A charged patch and its greasy surroundings: notes on a minibinder for a Lactococcus nucleotidyltransferase

The residue that stands out most at this site is a lysine on a helix of the target. Its positive charge sits among leucines, a tyrosine and the edge of a β-strand, so a binder has to satisfy a charge and cover greasy surface in the same small area. The target is a nucleotidyltransferase domain-containing protein from Lactococcus, and the binder is an 80-residue minibinder. Structures and binding effects alike were computed here, not measured, and whether any of these designs really binds is unknown.

Target sequence: MILTIEEITKKVAPIAKKYNLKEVYLFGSYARGEAREDSDIDLLYVKFDNSMSLTTKYMLLDELEDSLGKKVDLVSLQAFVMNKKVPGTDEILENIEQEREEIYAA
Starting binder sequence: QVPIELVEKENGTYIYYVPELGTWIAVDLNDHEIIIKSPNGFDFLYLYDEDELEEDMEERGFDPTMIEVLKRVLEEVERQ

Co-folded model of the target and the binder:
């Protein structure tokens, strides 16, 4: 199945609130309208805090995947910015900024 | 063994370069994420325990050489 952005937003928003996330964006094939039946859902998140425990990250990921019924690629914007010395990071961040859909804001 | 080079270590982030594979590996201990940039593009992984991470990489179709290289990177990160 291929979820709509509205369905993704409805399922993600309460989980994002529960885990006290600041912002969540949809990116990748779903944001571009190019998703296939086997596409993962790509989510970019921003935290209020500087870090998240491994246990909390697993719980967040599990809840998202259970709610969406799809594999989720959960990517921290804060962590991605720290990796800017990896070649191609700036181009990927620009592409994400152009295509992303805000699906949650605290 | 395929050589790995530590490029950066700052604020819980470790970036390695693998010259023979043209590949960068970034390990973020703050959010438990791994980014791999190879000639094929970017891959995003979670910093699972070693057995679980190996299984995830096998399911994603990673080359055994890349899996071994990532394990060595993670061992180096642990020694830091």
């Amino acid at each position: 199945m291929i979820l709509t952005i509205e369905e993704i937003t409805k399922k993600v928003a309460p989980i994002a609130k529960k885990y006290n996330l600041k912002e969540v964006y949809l990116f990748g094939s779903y944001a571009r309208g190019e998703a296939r039946e086997d596409s993962d859902i790509d989510l970019l998140y921003v935290k209020f805090d500087n870090s998240m425990s491994l246990t909390t990250k697993y719980m967040l990921l599990d809840e998202l995947e259970d709610s969406l019924g799809k594999k989720v690629d959960l990517v921290s914007l804060q962590a991605f910015v720290m990796n800017k010395k990896v070649p191609g990071t700036d181009e990927i961040l620009e592409n994400i900024e152009q295509e992303r859909e805000e699906i949650y804001a605290a | 063994q395929v050589p790995i080079e530590l490029v950066e270590k700052e604020n819980g982030t470790y970036i390695y370069y693998v010259p023979e594979l043209g590949t960068w590996i970034a390990v973020d201990l703050n959010d438990h994420e791994i980014i791999i940039k190879s000639p094929n593009g970017f891959d995003f992984l979670y910093l699972y325990d070693e057995d679980e991470l190996e299984e995830d990489m096998e399911e994603r179709g990673f080359d055994p050489t890349m899996i071994e290289v990532l394990k060595r990177v993670l061992e180096e990160v642990e020694r830091q």

The lysine is K57 of the target. In the starting model the binder's E33 formed a salt bridge with it, and the binder's Y46 lay against it. Further along, the binder's W24, I15, K37 and F42 covered the target's V86 region, while E8 faced the target's K85. Each trial below changed the parent, meaning the best design so far, and a swap was carried forward only if the new design was predicted to bind more tightly.

Trial 1 made two swaps, E8F and Y48E. E8, on the binder's first strand, packed against the target's K85 and formed a salt bridge with it; Y48, in a loop, packed on the target's Y58. The double mutant was predicted to bind more weakly, and the parent stayed. Neither new side chain settled into a dependable position in the model. The salt bridge to K85 was lost along with the contact to Y58, but the pair cannot be separated here.

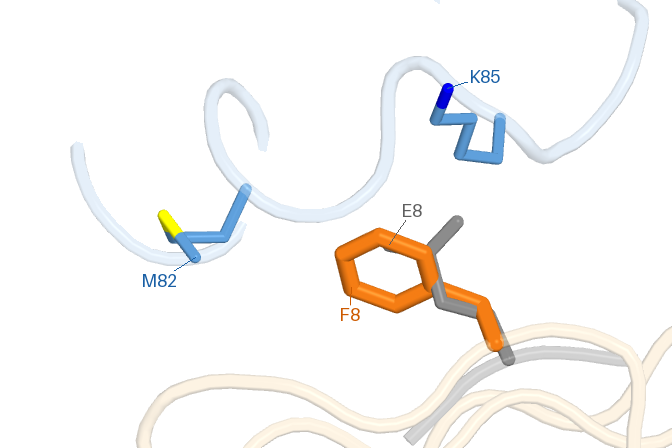
Close-up of E8F near the target's M82 and K85, with the old side chain in gray, the new one in orange and the target's residues in blue. Each close-up shows one of several predicted models, with close polar atoms joined by dashes; the text goes by what most predictions agree on, which may be fewer bonds.

Trial 2 returned to the same strand position with E8D, again replacing the residue that paired with the target's K85. The predicted binding was about as tight as before, so the parent was kept. D8 still packed on K85 and kept the salt bridge. The likely reason is simple: the negative charge was preserved.

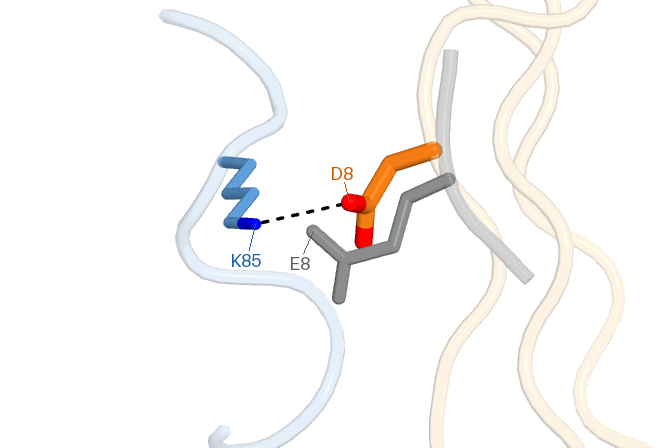
Close-up of E8D beside the target's K85.

Trial 3 was F42L, on the binder's fifth strand. F42 packed on the target's V86, G88 and I92. The swap left predicted binding essentially unchanged, and the parent stood. L42 held on to I92 alone, while the binder's K37 gained a contact with I92. That new contact may have made up for part of what the smaller side chain gave up.

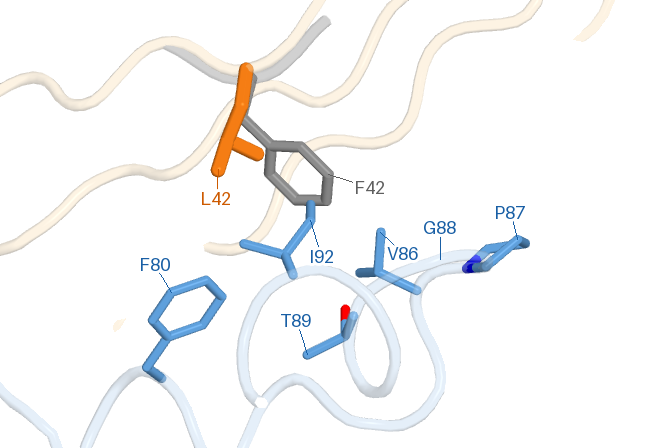
Close-up of F42L with the target's F80, V86, P87, G88, T89 and I92.

In trial 4 the swap was W24I, on the third strand, where W24 lay across the target's V86 and P87. This design was predicted to bind more weakly, and it was dropped. The model gave no reliable placement for I24. Isoleucine is much smaller than tryptophan and has no aromatic ring, so it probably covered this patch less well.

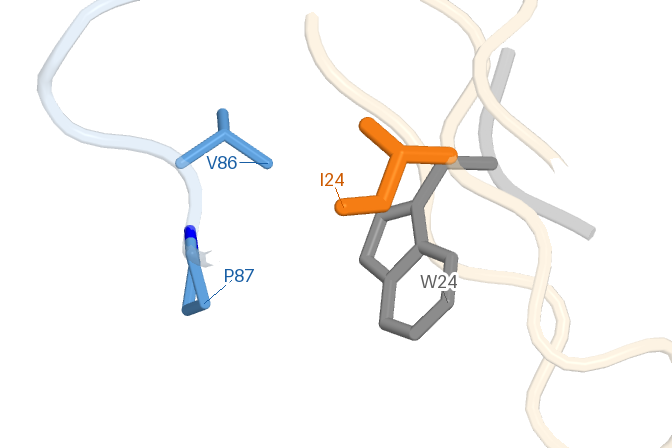
Close-up of W24I against the target's V86 and P87.

Trial 5 was E33I, on the fourth strand. E33 formed the salt bridge with the target's K57, packed on V75 and S76, and hydrogen-bonded to the backbone of S76. Predicted binding came out level with the parent, which was retained. I33 kept only the packing on V75. Elsewhere, the binder's D31 gained a hydrogen bond to the target's Y45 and D28 gained one to N83, which may have offset the lost charge pairing.

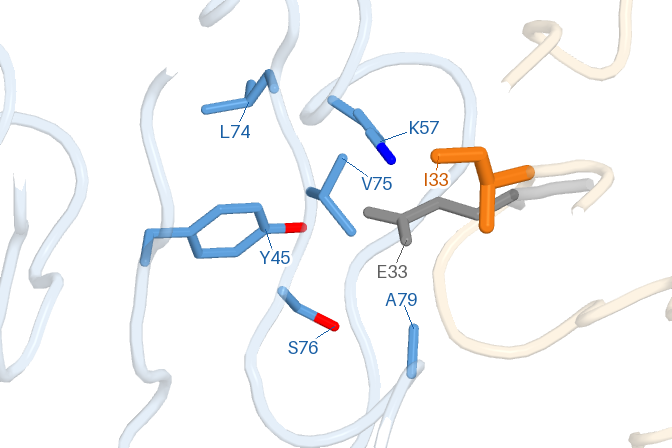
Close-up of E33I with the target's Y45, K57, L74, V75, S76 and A79.

Trial 6 went back to the fifth strand with F42Q, replacing the phenylalanine that touched the target's V86, G88 and I92. No real difference in binding was predicted, and the parent carried on. Q42 reached only I92, as L42 had. At this stage the position seemed to tolerate a smaller side chain, whether greasy or polar.

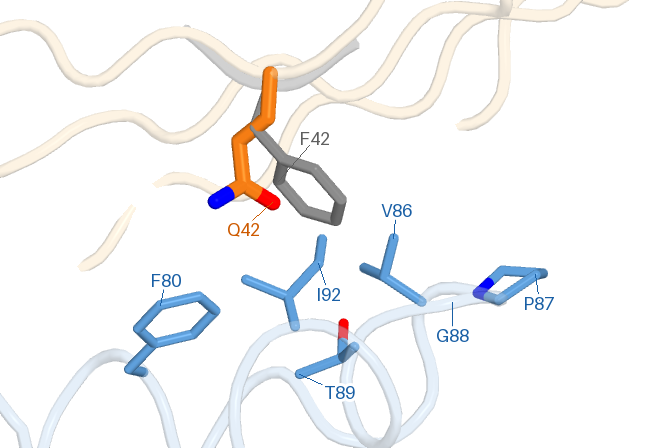
Close-up of F42Q with the target's F80, V86, P87, G88, T89 and I92.

Trial 7 combined F44V and E52M. F44, on the fifth strand, packed on the target's V75 and F80; E52, on the binder's helix, made only slight contact with the target's Y58. The pair was predicted to bind about as tightly as the parent, which remained in place. V44 kept V75 but lost F80, while M52 now packed on Y58. A loss at one position may have been balanced by a gain at the other, though the trial cannot show that.

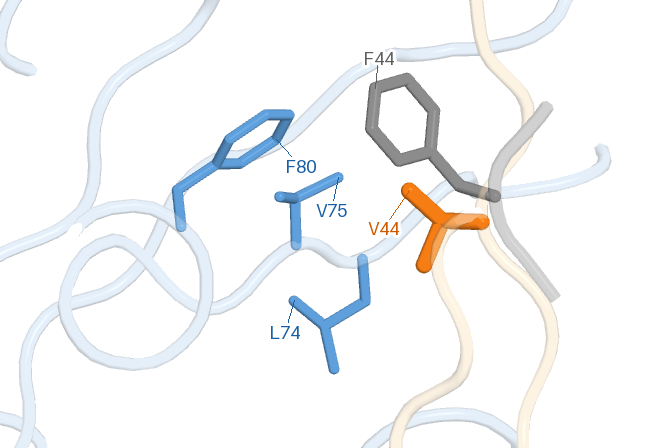
Close-up of F44V with the target's L74, V75 and F80.

Trial 8 tried E8Y at the position facing the target's K85. The result was again a predicted tie, and the parent did not change. Y8 still packed on K85 but had no charge with which to form a salt bridge. Contact with the lysine may be enough here, which would make the salt bridge at this position dispensable.

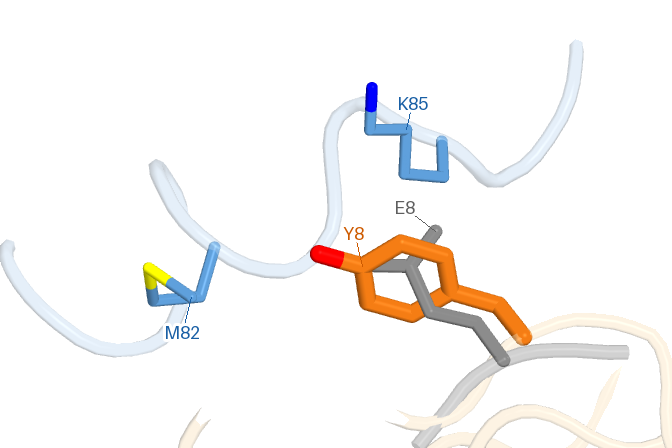
Close-up of E8Y with the target's M82 and K85.

Trial 9 was K37L, on the fourth strand, where K37 packed on the target's V86. Predicted binding held steady, and the parent was kept. L37 packed on V86 as well, although the neighboring F42 lost its contacts with V86 and G88. The part of K37 that mattered was probably its greasy length rather than its charge, which had no partner on the target.

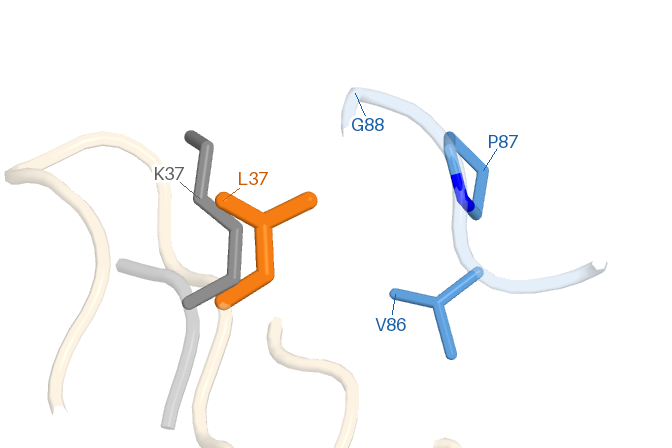
Close-up of K37L with the target's V86, P87 and G88.

Trial 10 was Y46Q, on the fifth strand. Y46 packed on the target's K57, L61 and L74 and hydrogen-bonded to the backbone of V72 and L74. This design was predicted to bind far more tightly, and it became the new parent. Q46 hydrogen-bonded to K57, kept the bond to the backbone of L74 and still packed on L61. A neutral, polar side chain probably suits a spot that has both a lysine and exposed backbone.

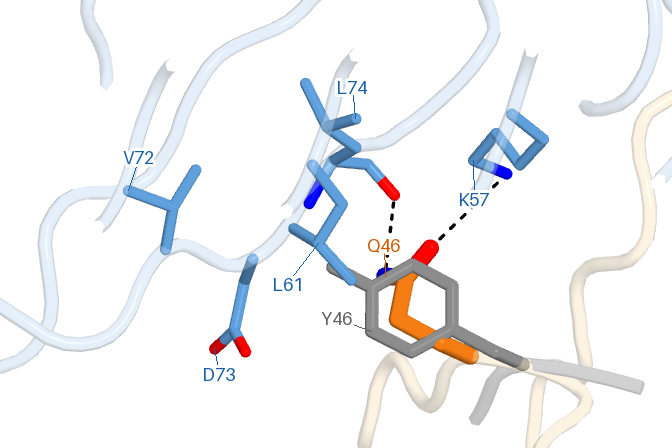
Close-up of Y46Q with the target's K57, L61, V72, D73 and L74.

Trial 11 repeated F42L, now in the parent carrying Q46. F42 again touched the target's V86, G88 and I92. This time the design was predicted to bind more weakly, and the parent stayed. L42 kept only I92, and the binder's F44 lost its own contact with I92. The smaller side chain left less cover, but the contacts do not fully explain why the same swap had been neutral earlier.

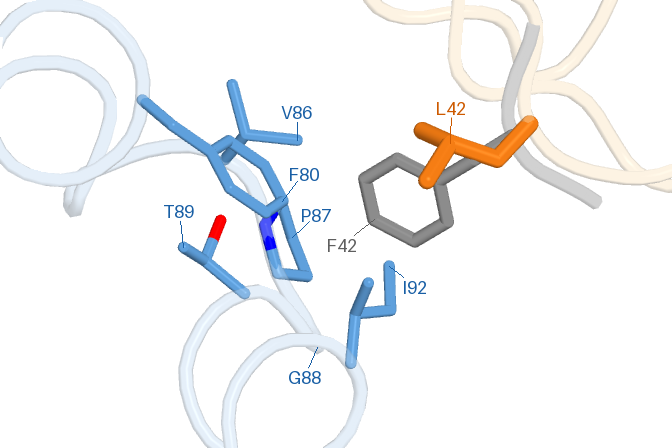
Close-up of F42L in the Q46 parent, with the target's F80, V86, P87, G88, T89 and I92.

Trial 12 was Y48L, in the loop after the fifth strand, where Y48 packed on the target's Y58 and L61. The new design was predicted to bind more tightly and took over as the parent. L48 packed on K57 and Y58, and the binder's E52 gained a hydrogen bond to Y58. A compact, greasy side chain seems a good match for this mostly greasy corner.

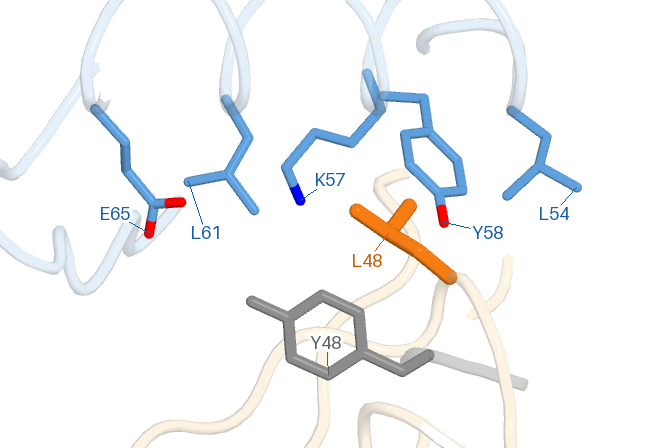
Close-up of Y48L with the target's L54, K57, Y58, L61 and E65.

Trial 13 paired F42L with D49Y. F42 had its usual contacts with the target's V86, G88 and I92, while D49, in the loop, had no steady contact with the target. The pair was predicted to bind more weakly and was not carried forward. Y49 did pack on L54 and Y58, but L42 kept only I92 and the binder's L48 lost K57. The added aromatic contact evidently did not make up for the losses, and the share due to each swap is unknown.

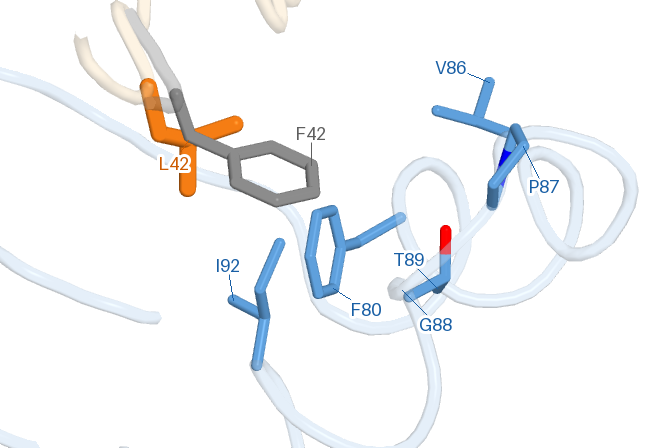
Close-up of F42L from the pair with D49Y, with the target's F80, V86, P87, G88, T89 and I92.

Trial 14 paired F42L with I35F. I35, on the fourth strand, packed on the target's F80, and F42 on V86, G88 and I92. Together they were predicted to bind more tightly, and both swaps joined the parent. F35 packed on F80, L42 on I92, and the binder's K37 gained a hydrogen bond to the backbone of P87. Two aromatic rings in contact, F35 and F80, may have helped, but I35F was never tried alone, so the gain belongs to the pair.

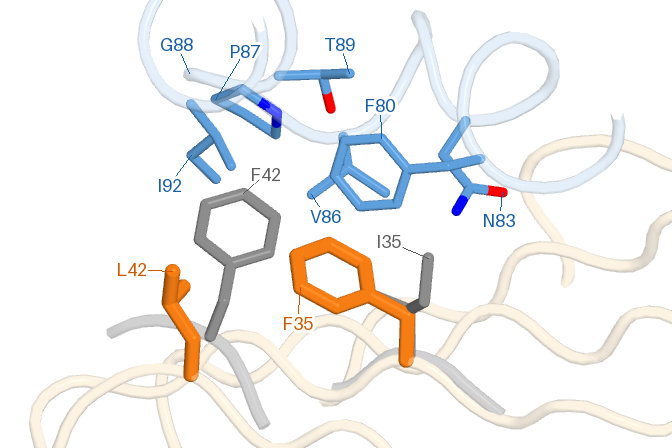
Close-up of F42L and I35F with the target's F80, N83, V86, P87, G88, T89 and I92.

Trial 15 combined D31W and Q46Y. D31, in a loop, formed a salt bridge with the target's K47 and hydrogen-bonded to S76 and the backbone of M52; Q46 hydrogen-bonded to K57 and the backbone of L74. The design was predicted to bind far more weakly, so the parent held. W31 touched many target residues, including Y45, N50 and S76, but its salt bridge was gone, as was Q46's bond to K57. More contact did not replace those polar links, though the two swaps cannot be weighed separately.

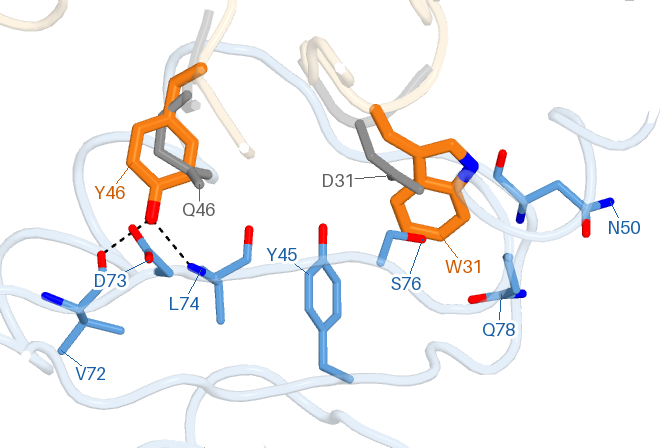
Close-up of D31W and Q46Y with the target's Y45, N50, V72, D73, L74, S76 and Q78.

Trial 16 was E33L, on the fourth strand. In this parent E33 hydrogen-bonded to the target's Y45 as well as to the backbone of S76, and it kept its salt bridge with K57. The swap was predicted to bind more weakly, and E33 stayed. L33 packed only on V75. Glutamate had one more polar partner here than when E33I was tried, which may be why losing it now carried a cost.

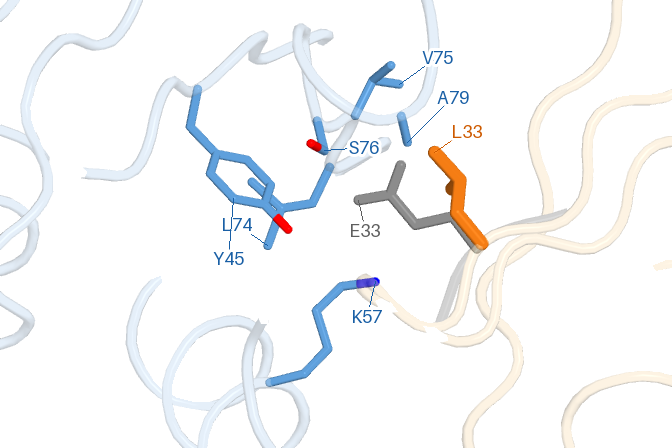
Close-up of E33L with the target's Y45, K57, L74, V75, S76 and A79.

Trial 17 was E52I, on the helix, where E52 only grazed the target's Y58. The prediction was about as tight as the parent, which was kept. I52 packed on Y58, but the binder's L48 lost its contact with L54. The gain and the loss may have cancelled.

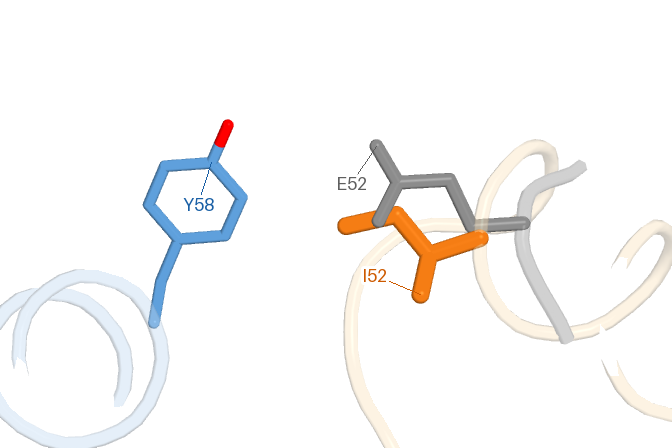
Close-up of E52I beside the target's Y58.

Trial 18 was Q46K, on the fifth strand, replacing the glutamine that hydrogen-bonded to the target's K57 and the backbone of L74 and packed on L61 and L74. It was predicted to bind far more weakly, and the parent was left as it was. K46 kept only L61, and the binder's L48 lost L54 and K57. Placing a second positive charge near K57 is the likeliest problem.

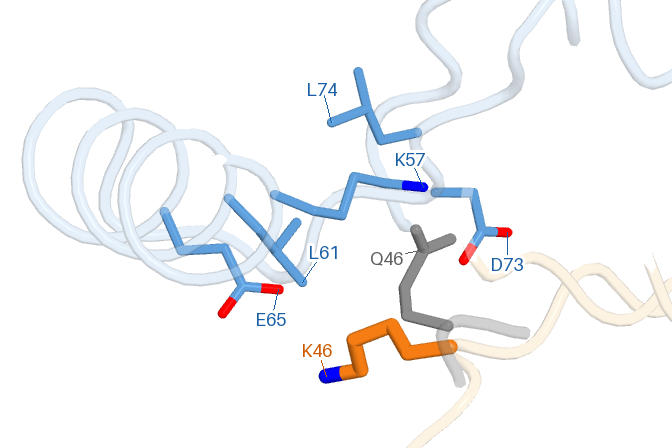
Close-up of Q46K with the target's K57, L61, E65, D73 and L74.

The best design overall was therefore the one from trial 14. It differs from the start by I35F, F42L, Y46Q and Y48L, and it is predicted to bind far more tightly than the starting design.

Final binder sequence: QVPIELVEKENGTYIYYVPELGTWIAVDLNDHEIFIKSPNGLDFLQLLDEDELEEDMEERGFDPTMIEVLKRVLEEVERQ

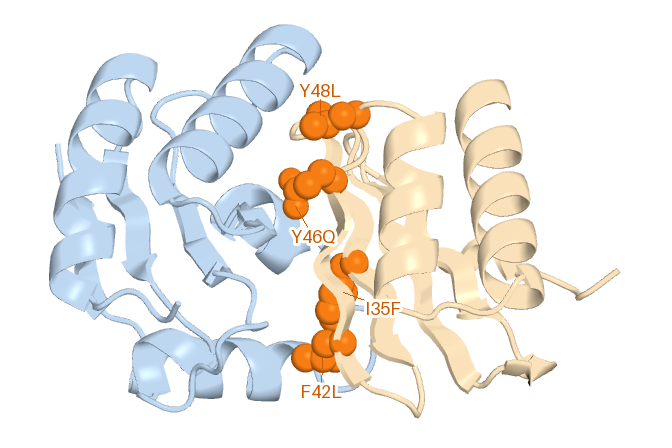
The whole final complex, with the target in pale blue, the binder in pale orange and the side chains that differ from the start shown as orange spheres.

What this target appears to want is centered on K57. At binder position 46 the predictions favor a neutral, polar side chain: glutamine was far better than tyrosine, and lysine was far worse than glutamine. At position 33 they favor glutamate, which can pair with K57 and also reach Y45 and the backbone of S76. Isoleucine was tolerated there in the first parent, but leucine was not in the later one. Position 48 favors leucine over tyrosine, against K57, Y58 and L54. Glutamate at 48 was tried only alongside E8F, so its poor showing is suggestive at most.

Around V86 and P87, the predictions favor keeping the broad tryptophan at position 24. Nearby, F35 and L42 work as a pair, against F80 and I92. L42 without F35 ranged from neutral to worse, so it should not be adopted on its own. An acid at position 31, paired with K47, looks worth keeping, although its only replacement was tested together with a harmful change at 46.

Other positions look more forgiving. Position 8 accepted aspartate or tyrosine against K85, position 37 accepted leucine against V86, and extra greasy contact with Y58 from position 52 brought no predicted gain. The main things to avoid are a positive charge next to K57, a small side chain in place of W24, and giving up polar links around K57 and S76 merely to touch more surface.